Refining a Minibinder Against Glutaredoxin

The target is a glutaredoxin from Enterobacterales.

Target sequence: MQIFDKIKKQINNNHVILYMKGNPKNPQCGFSDRTVKIILFYKIKFTYIDVLKNPDIRKYLPKYANWPTFPQLWVNKELIGGYDILYTLHNNGQLKNILNFKNII

Starting binder sequence: DEEEFKELFRAFKRKNRSAASRQLARYIKRYIEKGNIAEVAKFLKDLFKKYFPSPSEAIIFLTRLLRRSGFSPEEIREFLKEFAEQLQ

Folding the sequences together gives this model.
Amino acid sequence: MQIFDKIKKQINNNHVILYMKGNPKNPQCGFSDRTVKIILFYKIKFTYIDVLKNPDIRKYLPKYANWPTFPQLWVNKELIGGYDILYTLHNNGQLKNILNFKNII
Amino acid sequence: DEEEFKELFRAFKRKNRSAASRQLARYIKRYIEKGNIAEVAKFLKDLFKKYFPSPSEAIIFLTRLLRRSGFSPEEIREFLKEFAEQLQ
């Protein structure tokens, strides 16, 4: 399976998926740490991928997404963003609804 | 041209991913390049409240539109950050 097909499958099969450095219990960079803690606040079901343990994804997800940095939060097949965008949405009260959205109109 | 924008948006919402979405993205990019980010964000905030059930769905729509229309990650992040701030 080519790497872009693998990434597409992960995103399609997981309603909320976080690509991060490390894992939720042991984040390996400050932005991944801050991002996952925001998501954990909402106590929702989500999937994570540790890109340090998946070098093919670390290399190619930025190209697939046209987004150069980690972490990357994807919800319902859409890239929401990284720490800065999630923090803004969290503070505005918008992130809860984004994490639960089901359809693009 | 506000009415042109509304017609493009209605066409997009009805058909999703049509040529209208490409024209919307070009319109937004033109305003960002002119440095009118706050003006465009305010205009789109009011317009999208009318056509989306929630601001969150508008943000998701804009993220997809801009990403697929060739905007740089920095342009997308900056515009979406301003748009989200306007929603407060």
């Amino acid at each position: 399976m080519q790497i872009f097909d693998k990434i597409k499958k992960q995103i399609n099969n997981n309603h909320v998926i976080l690509y991060m450095k490390g894992n939720p219990k042991n984040p390996q960079c400050g932005f991944s740490d801050r991002t996952v803690k925001i998501i954990l606040f909402y106590k929702i079901k989500f999937t994570y991928i540790d890109v340090l343990k998946n070098p093919d994804i670390r290399k190619y997800l930025p190209k697939y997404a046209n987004w150069p940095t980690f972490p990357q939060l994807w919800v319902n097949k859409e890239l929401i963003g990284g720490y800065d965008i999630l923090y803004t949405l969290h503070n505005n009260g918008q992130l809860k609804n984004i994490l639960n959205f089901k359809n693009i109109i | 041209d506000e009415e042109e924008f509304k017609e493009l948006f209605r066409a997009f919402k009805r058909k999703n991913r049509s040529a209208a979405s490409r024209q919307l993205a070009r319109y937004i990019k033109r305003y960002i390049e002119k440095g009118n980010i706050a003006e465009v964000a305010k205009f789109l905030k009011d317009l999208f409240k009318k056509y989306f059930p929630s601001p969150s769905e508008a943000i998701i729509f804009l993220t997809r539109l801009l990403r697929r229309s060739g905007f740089s990650p920095e342009e997308i992040r900056e515009f979406l950050k301003e748009f989200a701030e306007q929603l407060q």

All structures here are predicted, and every verdict on binding comes from evaluating those modelled interfaces rather than from measurement.

Round 1 makes three changes to the binder: R64E, F71M and R77I. In helix 4, R64 forms a salt bridge with target E78 and touches target I104. The loop residue F71 hydrogen-bonds through its backbone to target N66, and R77 in helix 5 pairs with target D84 while resting against target I85. The variant is expected to be a weaker binder. It has no reliable modelled placement on the target. Putting a negative charge opposite E78 is a plausible cause, but the three effects cannot be separated.

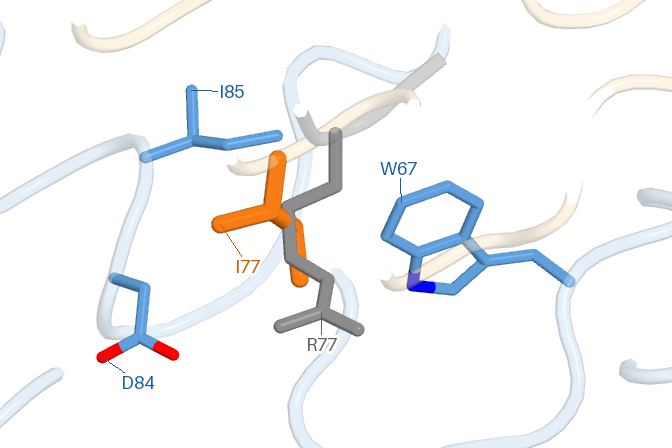
R77I near target W67, D84 and I85, with the old side chain in gray, the new one in orange and target residues in blue. Here and below, any dashes link polar atoms that lie close in one sampled model; some don't hold up in repeat predictions, and the text doesn't count them.

Round 2 returns to the starting sequence, still the working design, and tries R77M alone at the position facing target D84 and I85. The prediction comes out about level. Methionine loses the salt bridge but touches both residues, suggesting that this charge pair adds little overall. R77 stays.

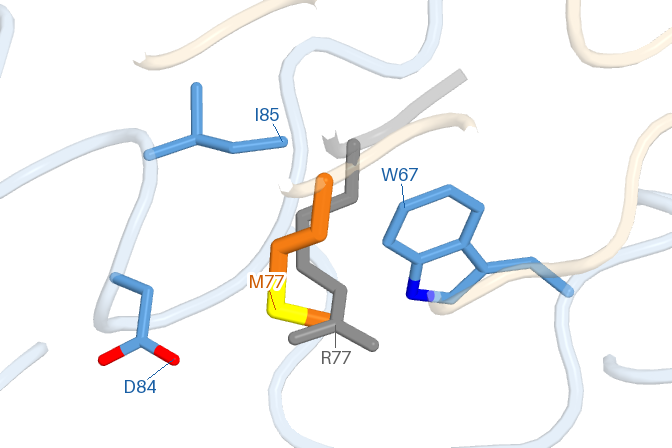
R77M beside target W67, D84 and I85.

Round 3 combines K13A, R67K and R68K. In helix 1, binder K13 touches target I105. In helix 4, R67 lies against target W74 and L79 and forms a salt bridge with target E78, while R68 has no consistent partner. The calculation disfavors the variant. No dependable binding arrangement emerges. Lysine keeps the charge but lacks arginine's flat guanidinium group, which may matter at position 67, although either accompanying change could contribute.

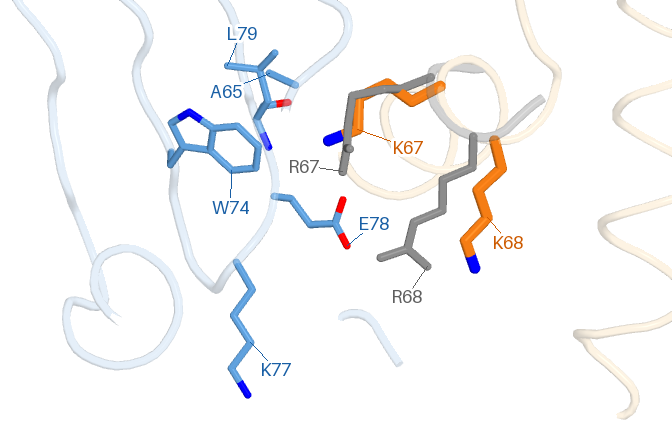
R67K and R68K with target A65, W74, K77, E78 and L79.

Round 4 tests R64F, replacing an arginine that pairs with target E78 and touches target I104. The variant comes out behind in the prediction, and its position on the target is uncertain. Phenylalanine offers the E78 carboxylate neither a charge nor a hydrogen bond, so binder position 64 probably needs a polar group that complements this acid.

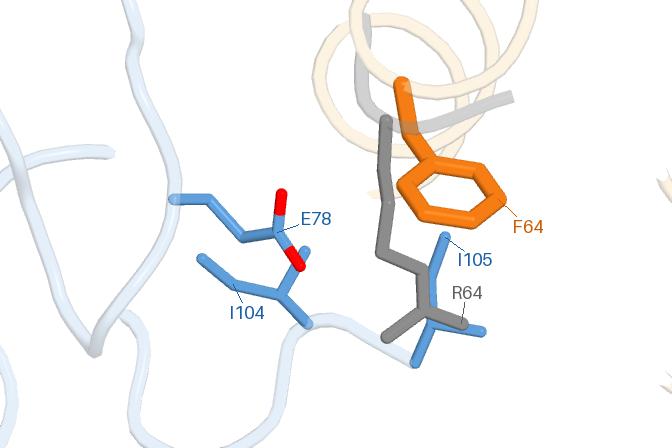
R64F near target E78, I104 and I105.

Round 5 makes Q88S at the binder's last residue, which touches target N92. Expected binding is essentially unchanged. Serine keeps that contact, while a hydrogen bond from binder S56 to target Q94 disappears. Neither that bond nor glutamine's length seems critical, and the change is not adopted.

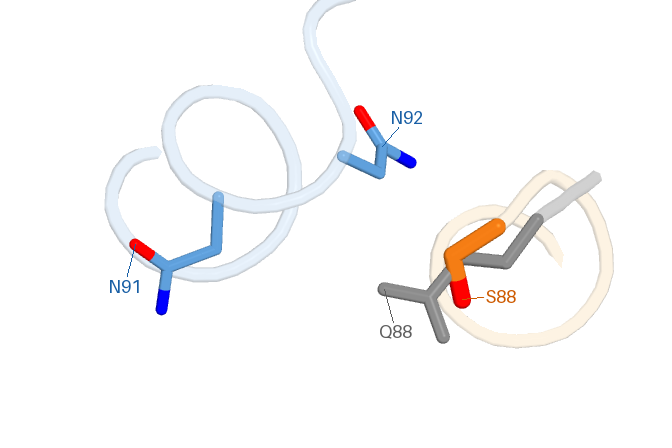
Q88S beside target N91 and N92.

Round 6 introduces K13Y, R77P and E85M. Binder K13 touches target I105, R77 meets target D84 and I85, and E85 in helix 5 only grazes target T88 and N92. The calculation has no clear preference between this variant and the working design, which is kept. Y13 and M85 find no lasting partners, P77 touches target W67, and binder R67 loses its salt bridge to target E78. Position 77 again appears tolerant, though gains and losses may be cancelling.

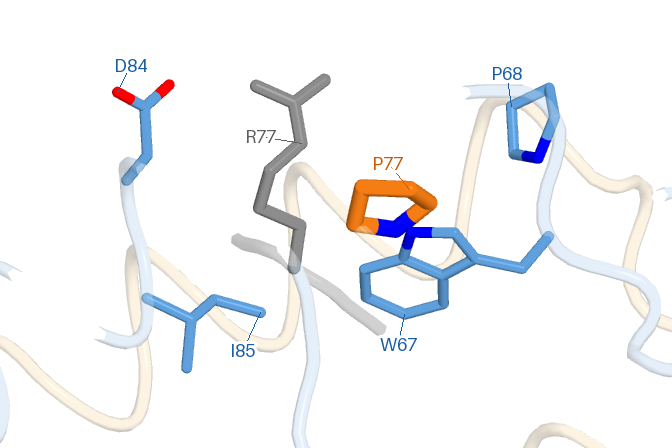
R77P with target W67, P68, D84 and I85.

Round 7 tries E85T, where the binder's glutamate brushes target T88 and N92. The two designs finish roughly even in the prediction. Threonine makes the same faint contacts, as might be expected at the edge of an interface, and E85 remains.

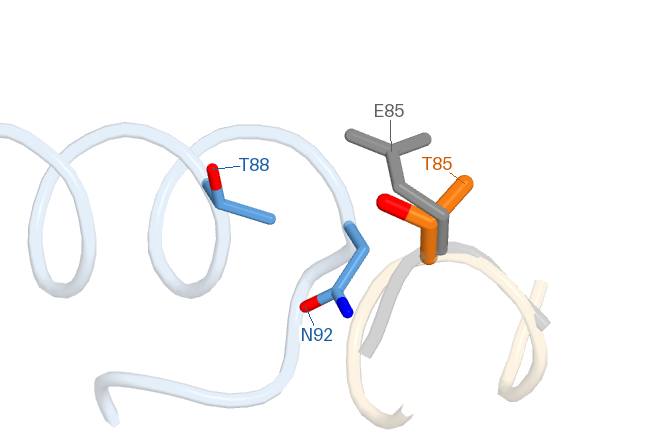
E85T near target T88 and N92.

Round 8 pairs R67Y with Q88Y. Binder R67 contacts target W74, E78 and L79, and Q88 contacts target N92. The result is expected to bind more weakly. The model cannot place it with confidence. Tyrosine cannot reproduce arginine's reach and charge together, and this is the second disfavored variant lacking R67, but neither tests that position alone.

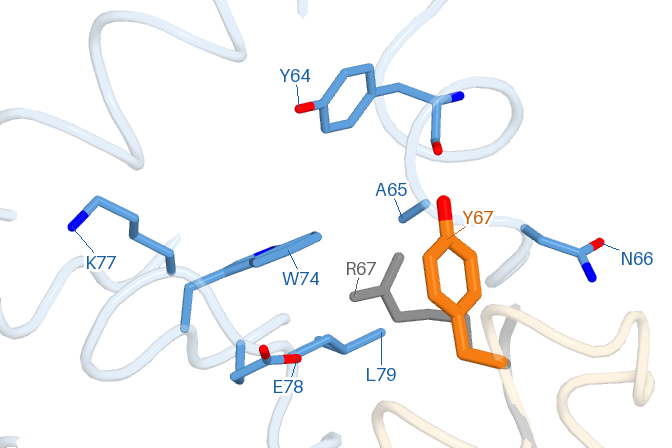
R67Y, with the variant laid onto the earlier design's pose, among target Y64, A65, N66, W74, K77, E78 and L79.

Round 9 makes S56A and I60M, both in helix 4. Binder S56 hydrogen-bonds to target Q94 and touches target N97 and I98, while I60 rests against target E78, I98, F101 and I104. The variant comes out ahead in the prediction and becomes the working design. A56 gives up the hydrogen bonds but stays against N97 and I98. M60 meets E78, F101 and now target I80, while binder I59 loses touch with target L89. Alanine suits a helix, and flexible methionine may fit this largely nonpolar patch better than branched isoleucine, but the credit belongs to the pair.

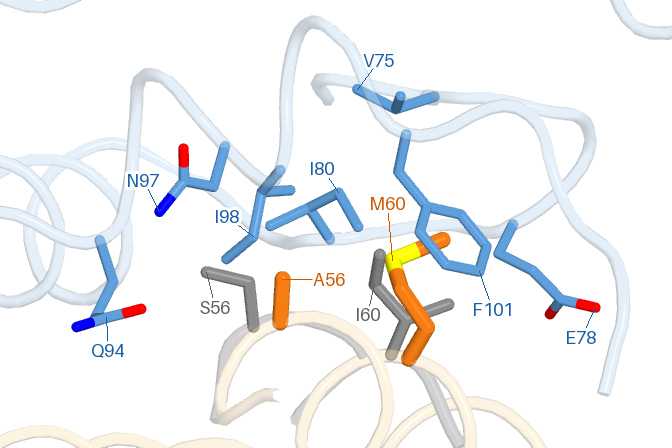
I60M and S56A with target V75, E78, I80, Q94, N97, I98 and F101.

Round 10 tests I59Y in helix 4, where the isoleucine now touches target Q94 and I98. This variant is expected to be a much stronger binder, and the change is carried forward. Y59 nestles against target I80, L89 and I98 and hydrogen-bonds to the backbone of I80. Further hydrogen bonds appear, from binder T63 and R67 to the backbones of target L79 and A65, and from the backbone of binder F71 to target N66. Tyrosine likely suits the site because its ring fills a hydrophobic space while its hydroxyl reaches a polar backbone group, helping to seat the whole helix.

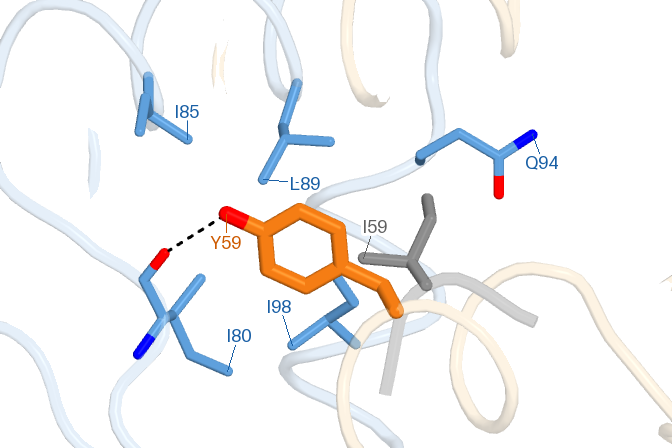
I59Y among target I80, I85, L89, Q94 and I98.

Round 11 combines T63S, R64H and F71L. Binder T63 hydrogen-bonds to the backbone of target L79, R64 forms a salt bridge with target E78, and the backbone of F71 bonds to target N66. The calculation favors the variant, so all three changes enter the working design. S63 and L71 preserve their predecessors' bonds, and H64 hydrogen-bonds to E78. Binder F12 gains contact with target I105, while R67 loses its bond to target A65. The source of the gain is unclear, but histidine, unlike the earlier phenylalanine, can donate a hydrogen bond to E78, which may be enough without a salt bridge.

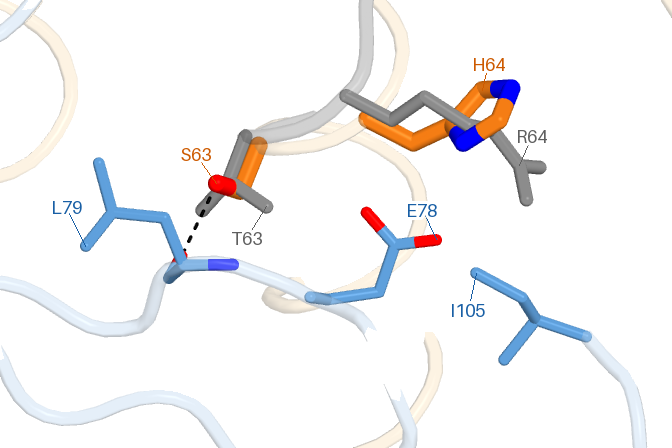
R64H and T63S beside target E78, L79 and I105.

Round 12 makes E3G, A25Q and P73S. Binder E3 in helix 1 and A25 in helix 2 have no regular target partners, whereas P73 in helix 5 touches target N66 and P68. The variant falls behind in the prediction and is set aside. S73 retains only N66, and binder F12, I76 and Q88 lose their contacts with target I105, W67 and N92, respectively. Proline's rigid ring may help position helix 5, though the distant changes could also disturb the fold.

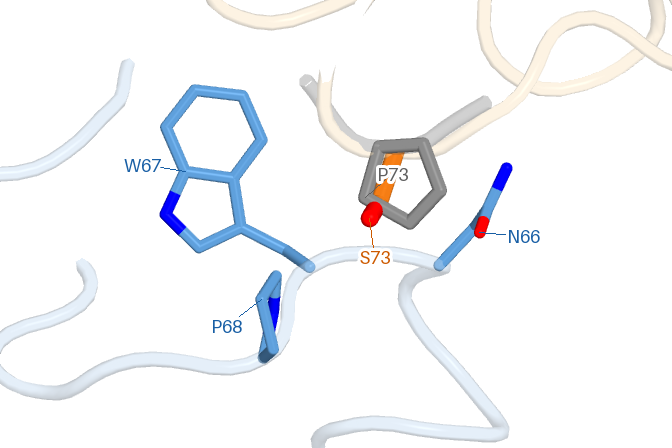
P73S near target N66, W67 and P68.

Round 13 tries R14A in helix 1, at a binder residue with no persistent target contact. The variant is expected to be a weaker binder and is not kept. A14 also has no partner, but binder F12 no longer touches target I105, and binder R17 loses its hydrogen bond to that residue's backbone. The effect seems indirect: R14 may help hold its neighbors in place.

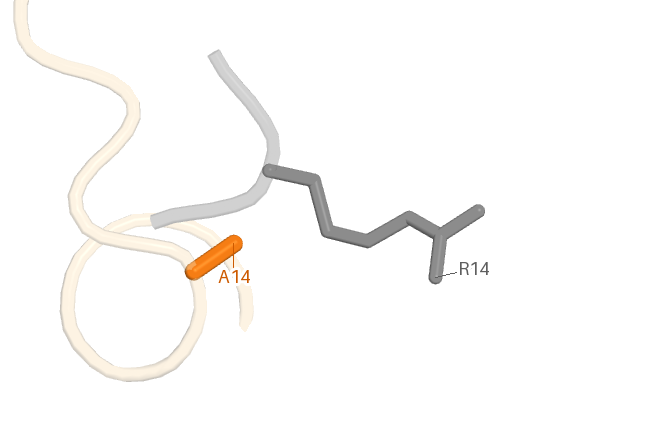
R14A, with the old binder laid onto the new pose and no target residue close enough to be drawn.

Round 14 introduces R17H, P55G and L87Y. In helix 2, binder R17 bonds to the backbone of target I105, while P55 in helix 4 and L87 in helix 5 both touch target Q94. The calculation disfavors this set, and it is dropped. H17 loses the bond, G55 barely reaches Q94, and Y87 only skims Q94 and target N92. Binder M60 gains contact with target N76, but Y59 parts from target L89. Looser packing around Q94 and the lost bond could each contribute.

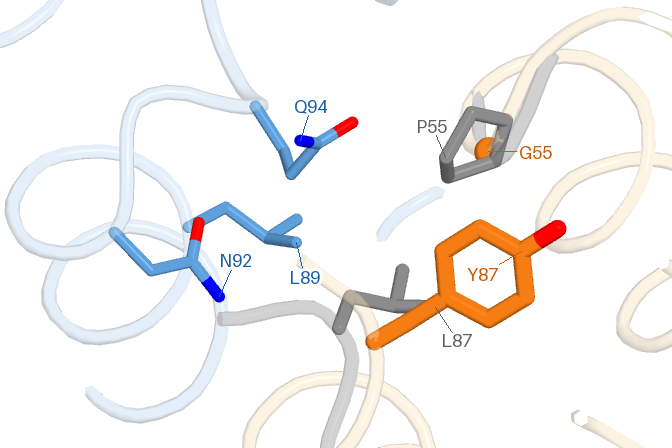
L87Y and P55G with target L89, N92 and Q94.

Round 15 makes P55I, S63N and I76K. Binder P55 touches target Q94, S63 bonds to the backbone of target L79, and I76 in helix 5 leans on target W67. The working design stays, as the variant comes out behind in the prediction. I55 keeps its contact, but N63 loses the hydrogen bond. K76 leaves W67 and bonds to the backbones of target A65 and N66. Binder H64, A84 and L87 gain contacts, while Q88 slips from target N92. These additions may not repay the loss of a well-placed hydroxyl and of nonpolar packing against tryptophan.

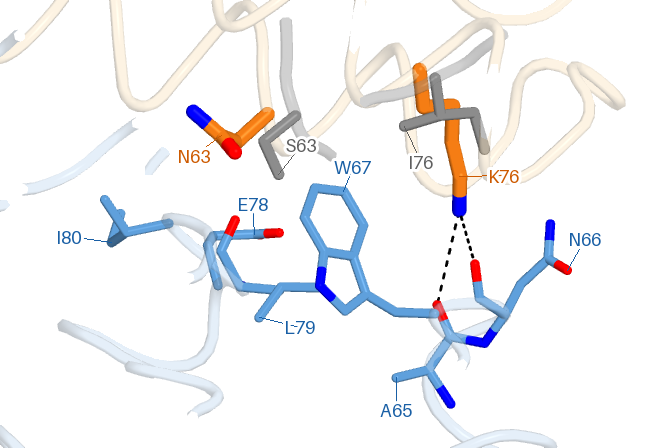
I76K and S63N with target A65, N66, W67, E78, L79 and I80.

Round 16 pairs A56N with L71Q. Binder A56 sits against target N97 and I98, and the backbone of L71 bonds to target N66. The variant is expected to be a far weaker binder and is discarded. Both new residues keep those contacts, yet binder F12 and R17 lose target I105, and Y59 loses target L89. The local contacts do not explain so large a drop. Asparagine may crowd position 56, or glutamine may remove nonpolar support from the loop.

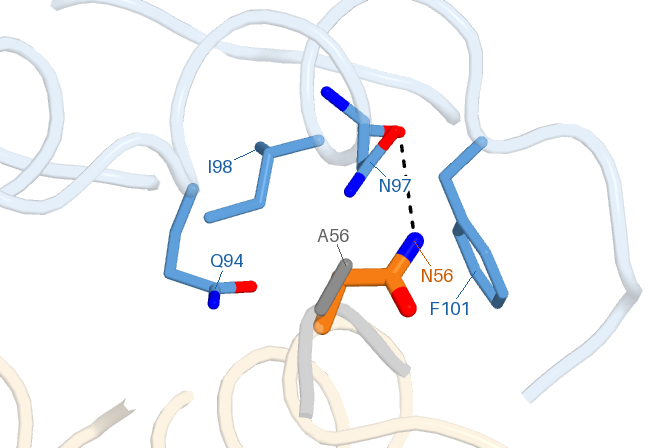
A56N beside target Q94, N97, I98 and F101.

Round 17 tests L80E in helix 5, where the binder's leucine rests against target W67. The calculation strongly disfavors it, and L80 stays. Binder E80 makes only glancing contact with target W67, I80 and I85. Binder R67 leaves target W74, and new links from H64, R67 and R68 to target I105, L79 and E78, respectively, do not compensate. The likely cost is replacing hydrophobic packing with a carboxylate that is poorly solvated among nonpolar side chains.

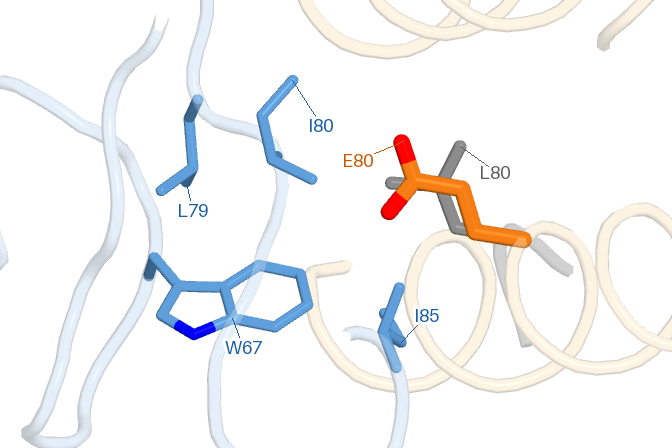
L80E among target W67, L79, I80 and I85.

The best design overall is the one from round 11, carrying S56A, I59Y, I60M, T63S, R64H and F71L. It has a confidently modelled interface and is expected to be a much stronger binder than the starting design.

Final binder sequence: DEEEFKELFRAFKRKNRSAASRQLARYIKRYIEKGNIAEVAKFLKDLFKKYFPSPAEAYMFLSHLLRRSGLSPEEIREFLKEFAEQLQ

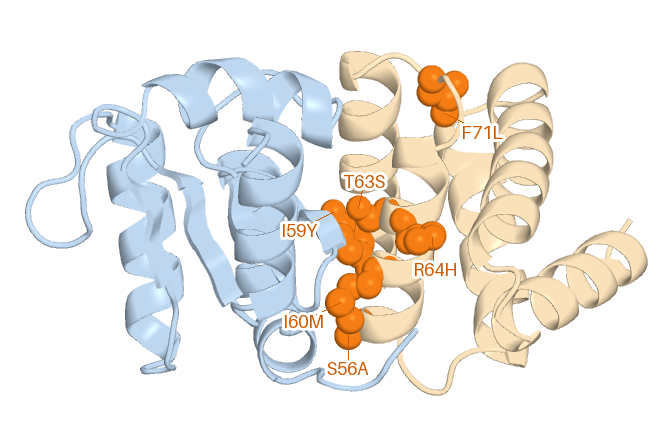
The final complex, with the target in pale blue, the binder in pale orange and side chains that differ from the start as orange spheres.

The predictions favor a binder whose helix 4 covers the target's hydrophobic patch at I80, L89, I98 and F101 while bonding to the neighboring strand. The clearest preference is for tyrosine at binder position 59, which does both. Around it, the favored combination has a small residue at 56, methionine at 60 and a small hydroxyl side chain at 63 for the backbone of target L79. Target E78 is best met by a hydrogen-bond donor, histidine or arginine, at binder position 64, with arginine at 67 also reaching target W74 and L79.

On helix 5, the predictions favor leucine at 80 against target W67 and, less certainly, isoleucine at 76 and proline at 73. They also favor keeping binder R14, which may support the contacts of F12 and R17 with target I105. Binder positions 77, 85 and 88 accept some substitutions with little predicted effect. The clearest things to avoid are an acidic residue at binder position 80, a purely nonpolar ring opposite target E78, and the combination of asparagine at binder position 56 with glutamine at 71.